# Side Chain by Side Chain: A Nanobody Against a Phage-Related Protein

Our target is a bacterial phage-related protein.

Target sequence: MYEIVFYRDKRGREPVKEFLLRLLKERQEGSRERLHKISHHLSILHLHGTRAGENYIKHLEDRIWQLRPVGDCLLFASIIRGKFVLLHYFAKQNYRIPKREIERAKVRLADLQERIKDEPYWF

Starting nanobody, numbered sequentially rather than by an antibody scheme: QLQLVESGGGLVQAGGSMRLSCAASGSIQFALMGWHRQAPGKQRELVAAIFFVLTSYDDSVKGRFTISRDNTKNTVYLQMNSLKVEDTAVYYCARYDYLGGKLITYWGQGTQVTVSS

The predicted pose of the binder on its target:
């Protein structure tokens, strides 16, 4: 099984965590539906890692992968074996992922990799 | 198939504390779950929710109630501190699921919490 953690920038902000927390605080059925779909995909990532089927998890480029809950997209990477870091989220507007979203995840991954040696308990 | 069993309710004095438990028959680590309450004559209302490592609270209980989870026991807790008479209600554990294109809520049977003045 694989541990799943949130990216934290050098100011202590956690953009994916903040997105999920916003959904959790909303009282609308649509937000609960999105969270349930994300919950299902996180369970699959936790149990199977990147070996889950392409309906759930798909490689994008370099070390960046996508988690594909319908209508939402979470970008993640592995830095240490057995751990995945959720780097970025966005609402998917079409079947193709905009380059800017992939680049945002790459920038965050590079920042985390630079700082990993100084983090006391994870990235 | 999924079963939710609440426990821990009872009578408590205002200002007191109580912990509710909700034992689930399956894994809850990534489940979207919550505690609701229903006071006499009122609609059932969400009190606290948990998803993954994230928690959310109704404004009326912030700072007094804490939702938590033990994944090895498949149990969700609600620690209730600084209890007030208006906290008197039947408390229900809930799990949200997605079935047939609809959000479905599974409820426990409820546990009574009574706060005396």
């Amino acid at each position: 099984m694989y541990e799943i953690v949130f990216y934290r920038d050098k100011r202590g902000r956690e953009p994916v965590k903040e997105f999920l927390l916003r959904l959790l605080k909303e009282r609308q059925e649509g937000s609960r539906e999105r969270l349930h779909k994300i919950s299902h995909h996180l369970s699959i990532l936790h149990l199977h890692g990147t070996r889950a089927g392409e309906n759930y998890i798909k490689h994008l480029e370099d070390r960046i992968w996508q988690l594909r809950p319908v209508g939402d997209c979470l970008l993640f990477a592995s830095i240490i074996r057995g751990k995945f870091v959720l780097l970025h989220y966005f609402a998917k507007q079409n079947y193709r992922i905009p380059k800017r979203e992939i680049e945002r995840a790459k920038v965050r991954l590079a920042d985390l990799q630079e700082r990993i040696k100084d983090e006391p308990y994870w990235f | 198939q999924l079963q939710l069993v609440e426990s821990g309710g009872g009578l408590v004095q205002a200002g007191g504390s109580m912990r509710l438990s909700c034992a689930a028959s399956g894994s809850i680590q990534f489940a979207l779950m919550g505690w609701h309450r229903q006071a006499p004559g009122k609609q059932r209302e969400l009190v606290a929710a948990i998803f993954f490592v994230l928690t959310s609270y109704d404004d009326s209980v912030k700072g007094r109630f804490t939702i938590s989870r033990d994944n090895t026991k498949n149990t969700v807790y609600l620690q209730m501190n600084s209890l007030k008479v208006e906290d008197t209600a039947v408390y229900y554990c809930a799990r949200y699921d997605y079935l047939g294109g609809k959000l479905i809520t599974y409820w426990g049977q409820g546990t009574q919490v009574t706060v005396s003045s």

Every structure and outcome we discuss is a computer model's view of the interface, and none is a laboratory measurement.

## 1. T55V

Predicted affinity after T55V stands about level with that of the starting design, our first incumbent. This CDR2 mutation trades a hydroxyl for a methyl group. Threonine and valine both merely graze target L21 and L24, so the extra hydrophobic surface probably finds little to bury. We keep T55.

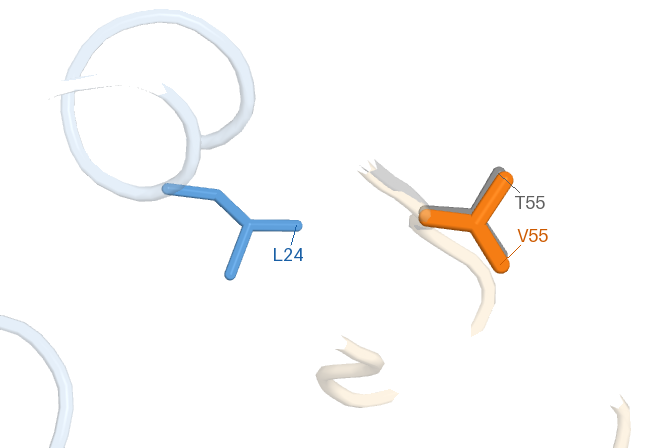
T55V beside target L24, with the old side chain gray, the new one orange and the target blue. The close-ups each come from a single predicted structure, whose polar contacts are dashed; the text follows the consensus of the predictions, so the two can differ.

## 2. F52L

The modeled complex suggests that F52L loosens binding relative to the incumbent. In CDR2, the phenylalanine ring rests against target I4 and F6, whereas leucine keeps only F6. Neighboring binder residues lose packing too, although CDR3 picks some up. Leucine seems to cover this hydrophobic patch less well, and F52 stays.

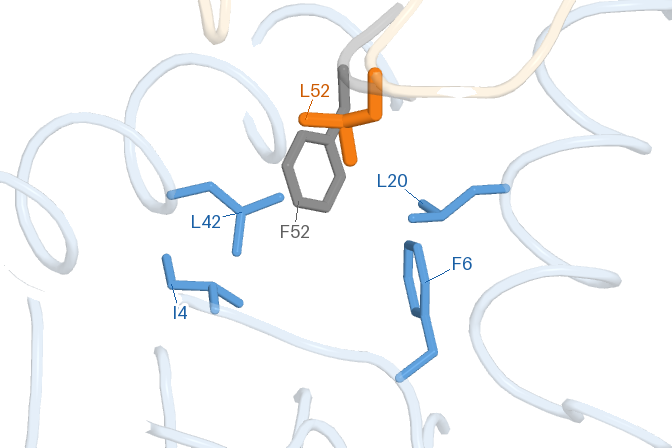
F52L with target I4, F6, L20 and L42.

## 3. D97E

Now take D97E, in CDR3. The predicted hold on the target is neither appreciably tighter nor looser. Aspartate touches target H36 and hydrogen-bonds to it. The longer glutamate keeps the contact but drops the bond, while binder Y96 gains a backbone hydrogen bond to that histidine, perhaps in compensation. We retain D97.

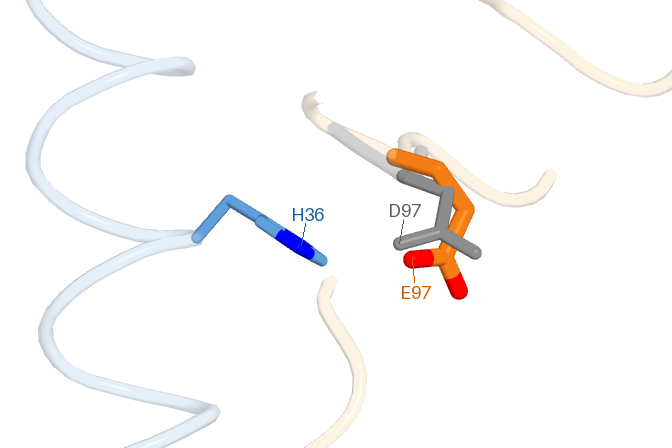
D97E next to target H36.

## 4. F52A/L54Q

It would seem that F52A/L54Q leaves predicted affinity far lower. In the incumbent, F52 covers target I4 and F6, and L54 lies along target K17, L20 and L21. The variant cannot be placed reliably, so we have no new contacts to read. Losing hydrophobic surface at both sites is a plausible cause, but we cannot divide the blame. Neither mutation goes forward.

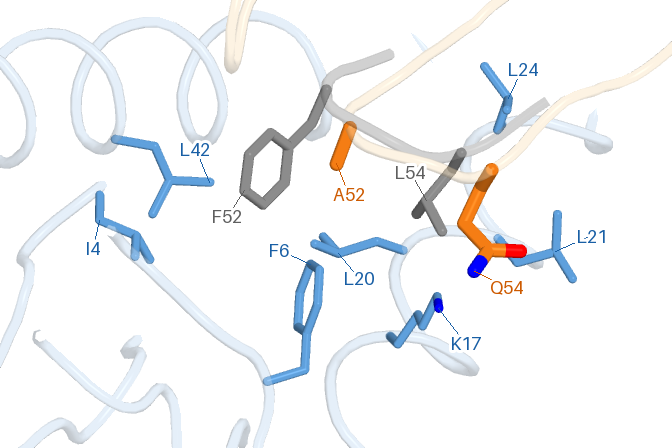
F52A/L54Q with target I4, F6, K17, L20, L21, L24 and L42.

## 5. F30T/F52L

When we examine predicted binding for F30T/F52L, we find rough parity with the incumbent. In CDR1, threonine gives up phenylalanine's contact with target I4, stays against L42, S43 and H46, and adds a hydrogen bond to S43. Binder L52 again touches only target F6. Since F52L alone is unfavorable, F30T appears to offset it, possibly through that new bond. The incumbent stands.

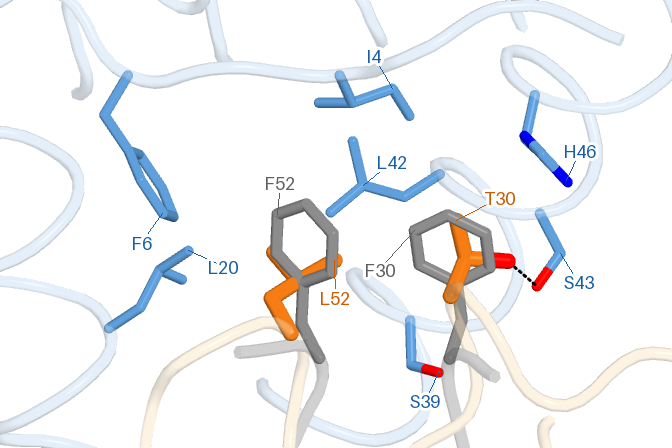
F30T/F52L among target I4, F6, L20, S39, L42, S43 and H46.

## 6. S56D

S56D, placed in the incumbent, shifts predicted binding favorably. Like serine, aspartate sits against target L24 and K25, but its negative charge adds salt bridges to target K25 and R27. Binder Y57 also gains a backbone hydrogen bond to target R27. These gains apparently outweigh the loss of binder D58's bridge to the same arginine. S56D becomes our incumbent.

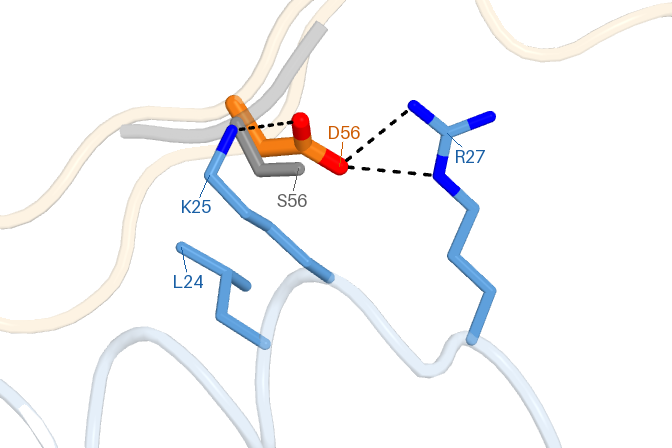
S56D with target L24, K25 and R27.

## 7. F30D

Computed affinity after F30D stands far below the incumbent's. Aspartate preserves the backbone hydrogen bond to target S39 and the contacts with S43 and H46, but loses the target's hydrophobic I4 and L42. A carboxylate is costly to pull out of water, and here it forms no salt bridge in return, which may explain so large a drop. We discard it.

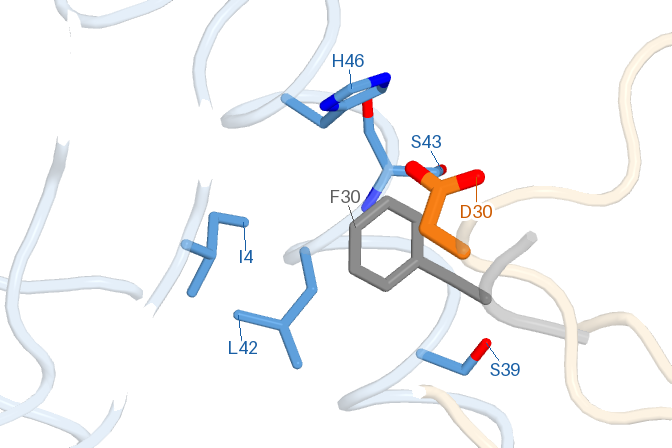
F30D with target I4, S39, L42, S43 and H46.

## 8. F30T/F51M

The modeled complex suggests that F30T/F51M tightens binding compared with the incumbent. Threonine loses target I4, but unlike aspartate it keeps target L42, and it hydrogen-bonds to the backbone of target S43. At binder position 51, phenylalanine touches target L20, L24, L35 and S39, while methionine retains only S39.

So why would less packing help? The smaller side chains may let the loops settle differently: binder S27 now hydrogen-bonds to target H46, binder L32 makes a backbone hydrogen bond to target S39, and binder F52 reaches target L20. We cannot credit either mutation alone, and both join the incumbent.

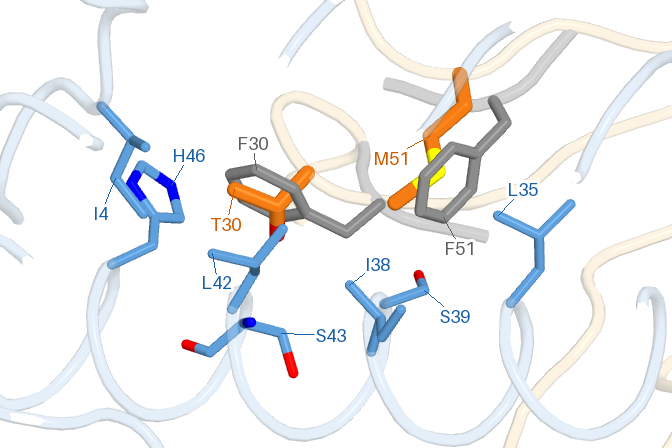
F30T/F51M amid target I4, L35, I38, S39, L42, S43 and H46.

## 9. Q29V/F52L

Next comes Q29V/F52L, and the predicted hold is looser. At binder position 29, valine touches target H46, as glutamine does. At 52, leucine keeps target F6 but loses the ring's contacts with L20 and L42. Binder S27 also loses its hydrogen bond to target H46. Given variant 2, we suspect the missing ring, though Q29V may contribute. We adopt neither.

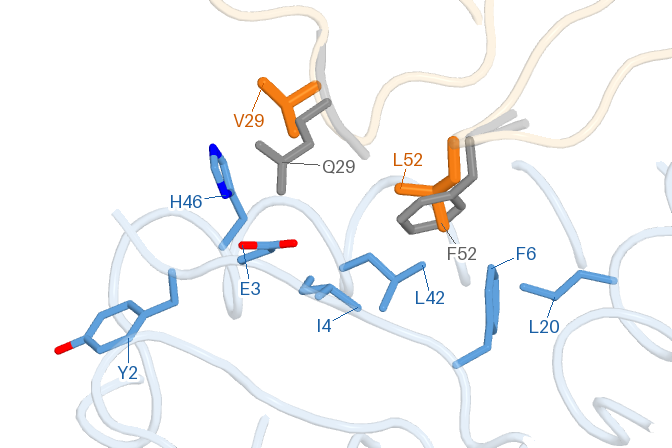
Q29V/F52L with target Y2, E3, I4, F6, L20, L42 and H46.

## 10. D97Y

D97Y appears to leave modeled affinity lower. In this incumbent, aspartate hydrogen-bonds to target H40 and makes a backbone hydrogen bond with target H36. Tyrosine finds no lasting contact at all. A compact hydrogen-bond acceptor probably suits these histidines better than a bulky ring, so D97 remains.

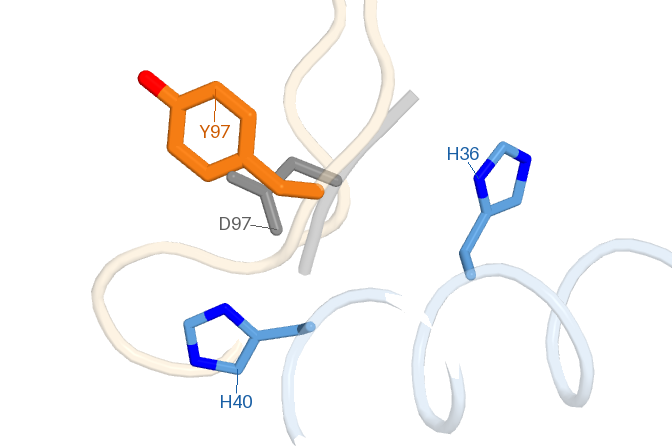
D97Y near target H36 and H40.

## 11. A49F

For A49F, the predicted result is a loss of binding relative to the incumbent. This CDR2 alanine scarcely reaches target L24, whereas phenylalanine presses against target L24 and R32. Notice that we add contact and still do worse: the contacts do not explain this result. We keep alanine.

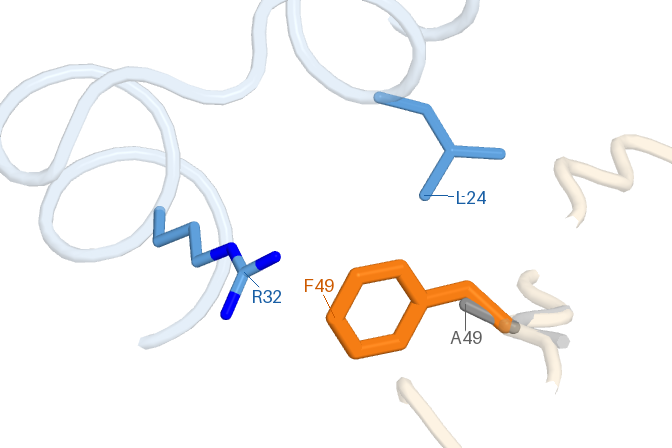
A49F with target L24 and R32.

## 12. T55W

Putting T55W into the incumbent shifts predicted binding sharply for the worse. Threonine here makes a backbone hydrogen bond with target K25. Tryptophan loses it and only brushes target L21 and L24, while binder F52 slips off target L20. Valine was tolerated in the starting design, so we might infer that bulk is what disturbs the loop. T55 stays.

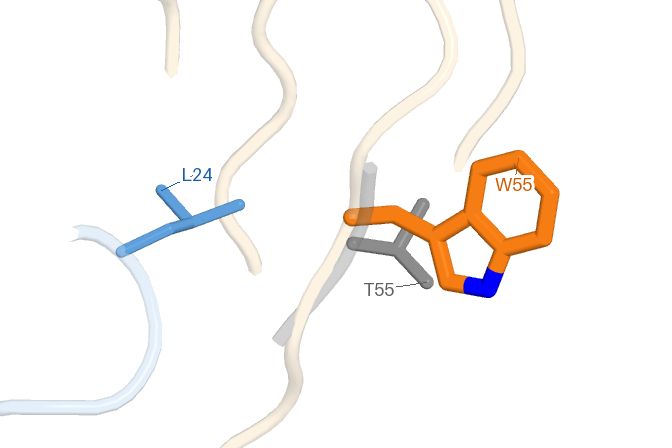
T55W beside target L24.

## 13. Y57F

Expected affinity after Y57F is roughly level with the incumbent's. Both residues hydrogen-bond to target R27 through the binder's backbone, which is presumably why removing tyrosine's hydroxyl matters so little. The incumbent is unchanged.

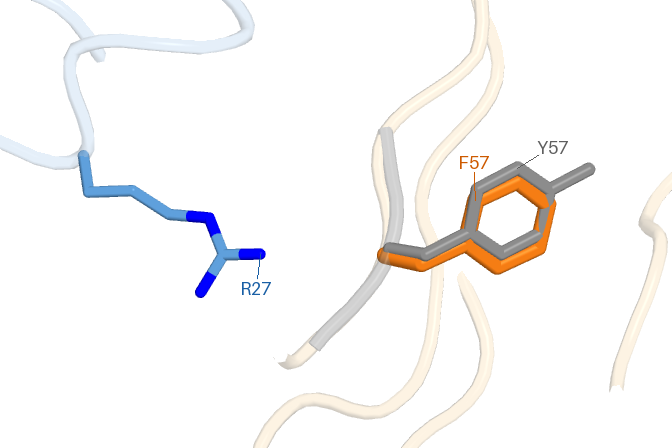
Y57F with target R27.

## 14. V53D

The model suggests that V53D tightens binding versus the incumbent. Valine only skims target K17, but aspartate forms a salt bridge with it. As at position 56, pairing a CDR2 acid with a basic target residue seems to pay, even though binder T30 loses its hydrogen bond to the backbone of target S43. We carry V53D forward.

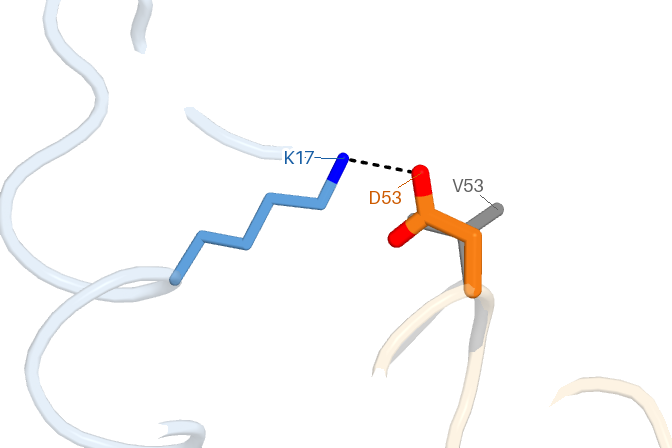
V53D next to target K17.

## 15. L103Q

Back in CDR3, the mutation is L103Q, and the predicted hold is about the same. Glutamine keeps leucine's contacts with target E33 and H36 and adds a hydrogen bond to the histidine. Binder Y98 trades target H40 for E33, and binder D97 loses its backbone bond to target H36. Gains and losses may simply cancel, and we keep L103.

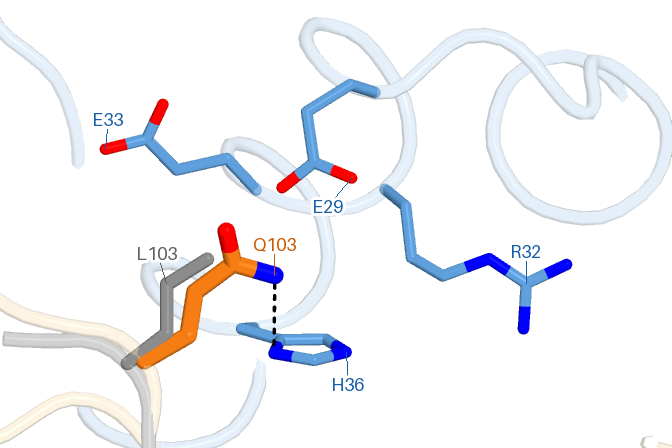
L103Q with target E29, R32, E33 and H36.

## 16. L103P

It would seem that L103P leaves computed affinity about where it was. Proline restricts the backbone, yet it lies against target E33 and H36 as leucine does, and the binder loses no contacts elsewhere. New hydrogen bonds from binder T30 to target S43 and binder Y98 to target E33 bring no clear benefit. Leucine stays.

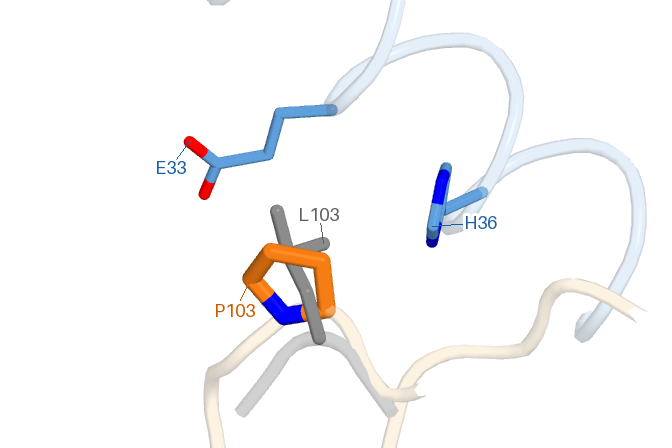
L103P beside target E33 and H36.

## 17. Y57S

Examining predicted binding for Y57S, we find near parity with the incumbent. Even without the ring, the backbone hydrogen bond to target R27 survives, although binder T55 loses its own to target K25. Together with Y57F, this suggests that position 57 works mainly through its backbone. We leave Y57 in place.

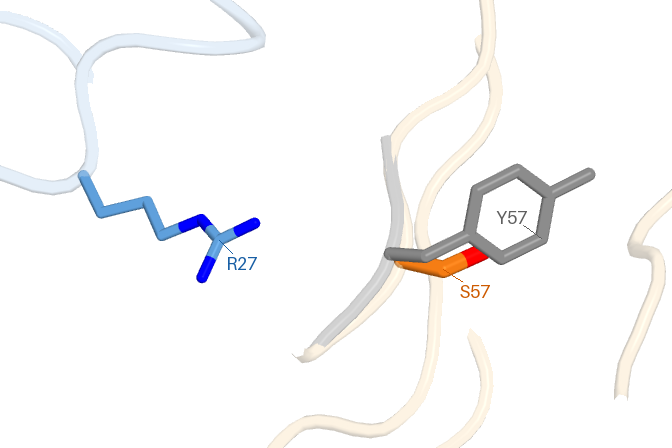
Y57S with target R27.

## What this target wants

The best design overall carries F30T/F51M/V53D/S56D. Its interface is modeled with confidence, and it is predicted to bind far better than the start.

Final sequence: QLQLVESGGGLVQAGGSMRLSCAASGSIQTALMGWHRQAPGKQRELVAAIMFDLTDYDDSVKGRFTISRDNTKNTVYLQMNSLKVEDTAVYYCARYDYLGGKLITYWGQGTQVTVSS

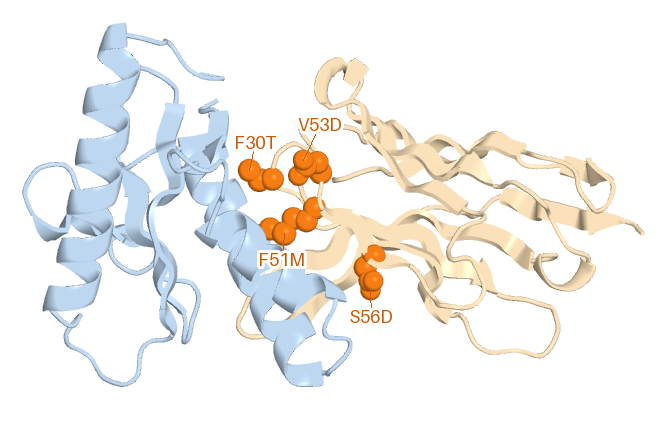
The final complex, with the target pale blue, the binder pale orange and side chains that differ from the start as orange spheres.

So what do the predictions favor? In CDR2, they favor a hydrophobic center flanked by acids. Binder F52 covers target F6 and L42, and binder L54 lies against target L20 and L21, though we never test L54 alone. Binder D53 pairs with target K17, and binder D56 with target K25 and R27.

Along the target helix bearing S39 and L42, they favor an uncharged threonine at binder position 30 together with a flexible methionine at 51. In CDR3, an acidic residue at 97 suits target H36 and H40. Binder positions 57 and 103 tolerate every replacement tried.

Finally, the predictions argue against aspartate at binder position 30, against shrinking the ring at 52, especially alongside a polar residue at 54, and against large aromatic side chains at 49, 55 and 97.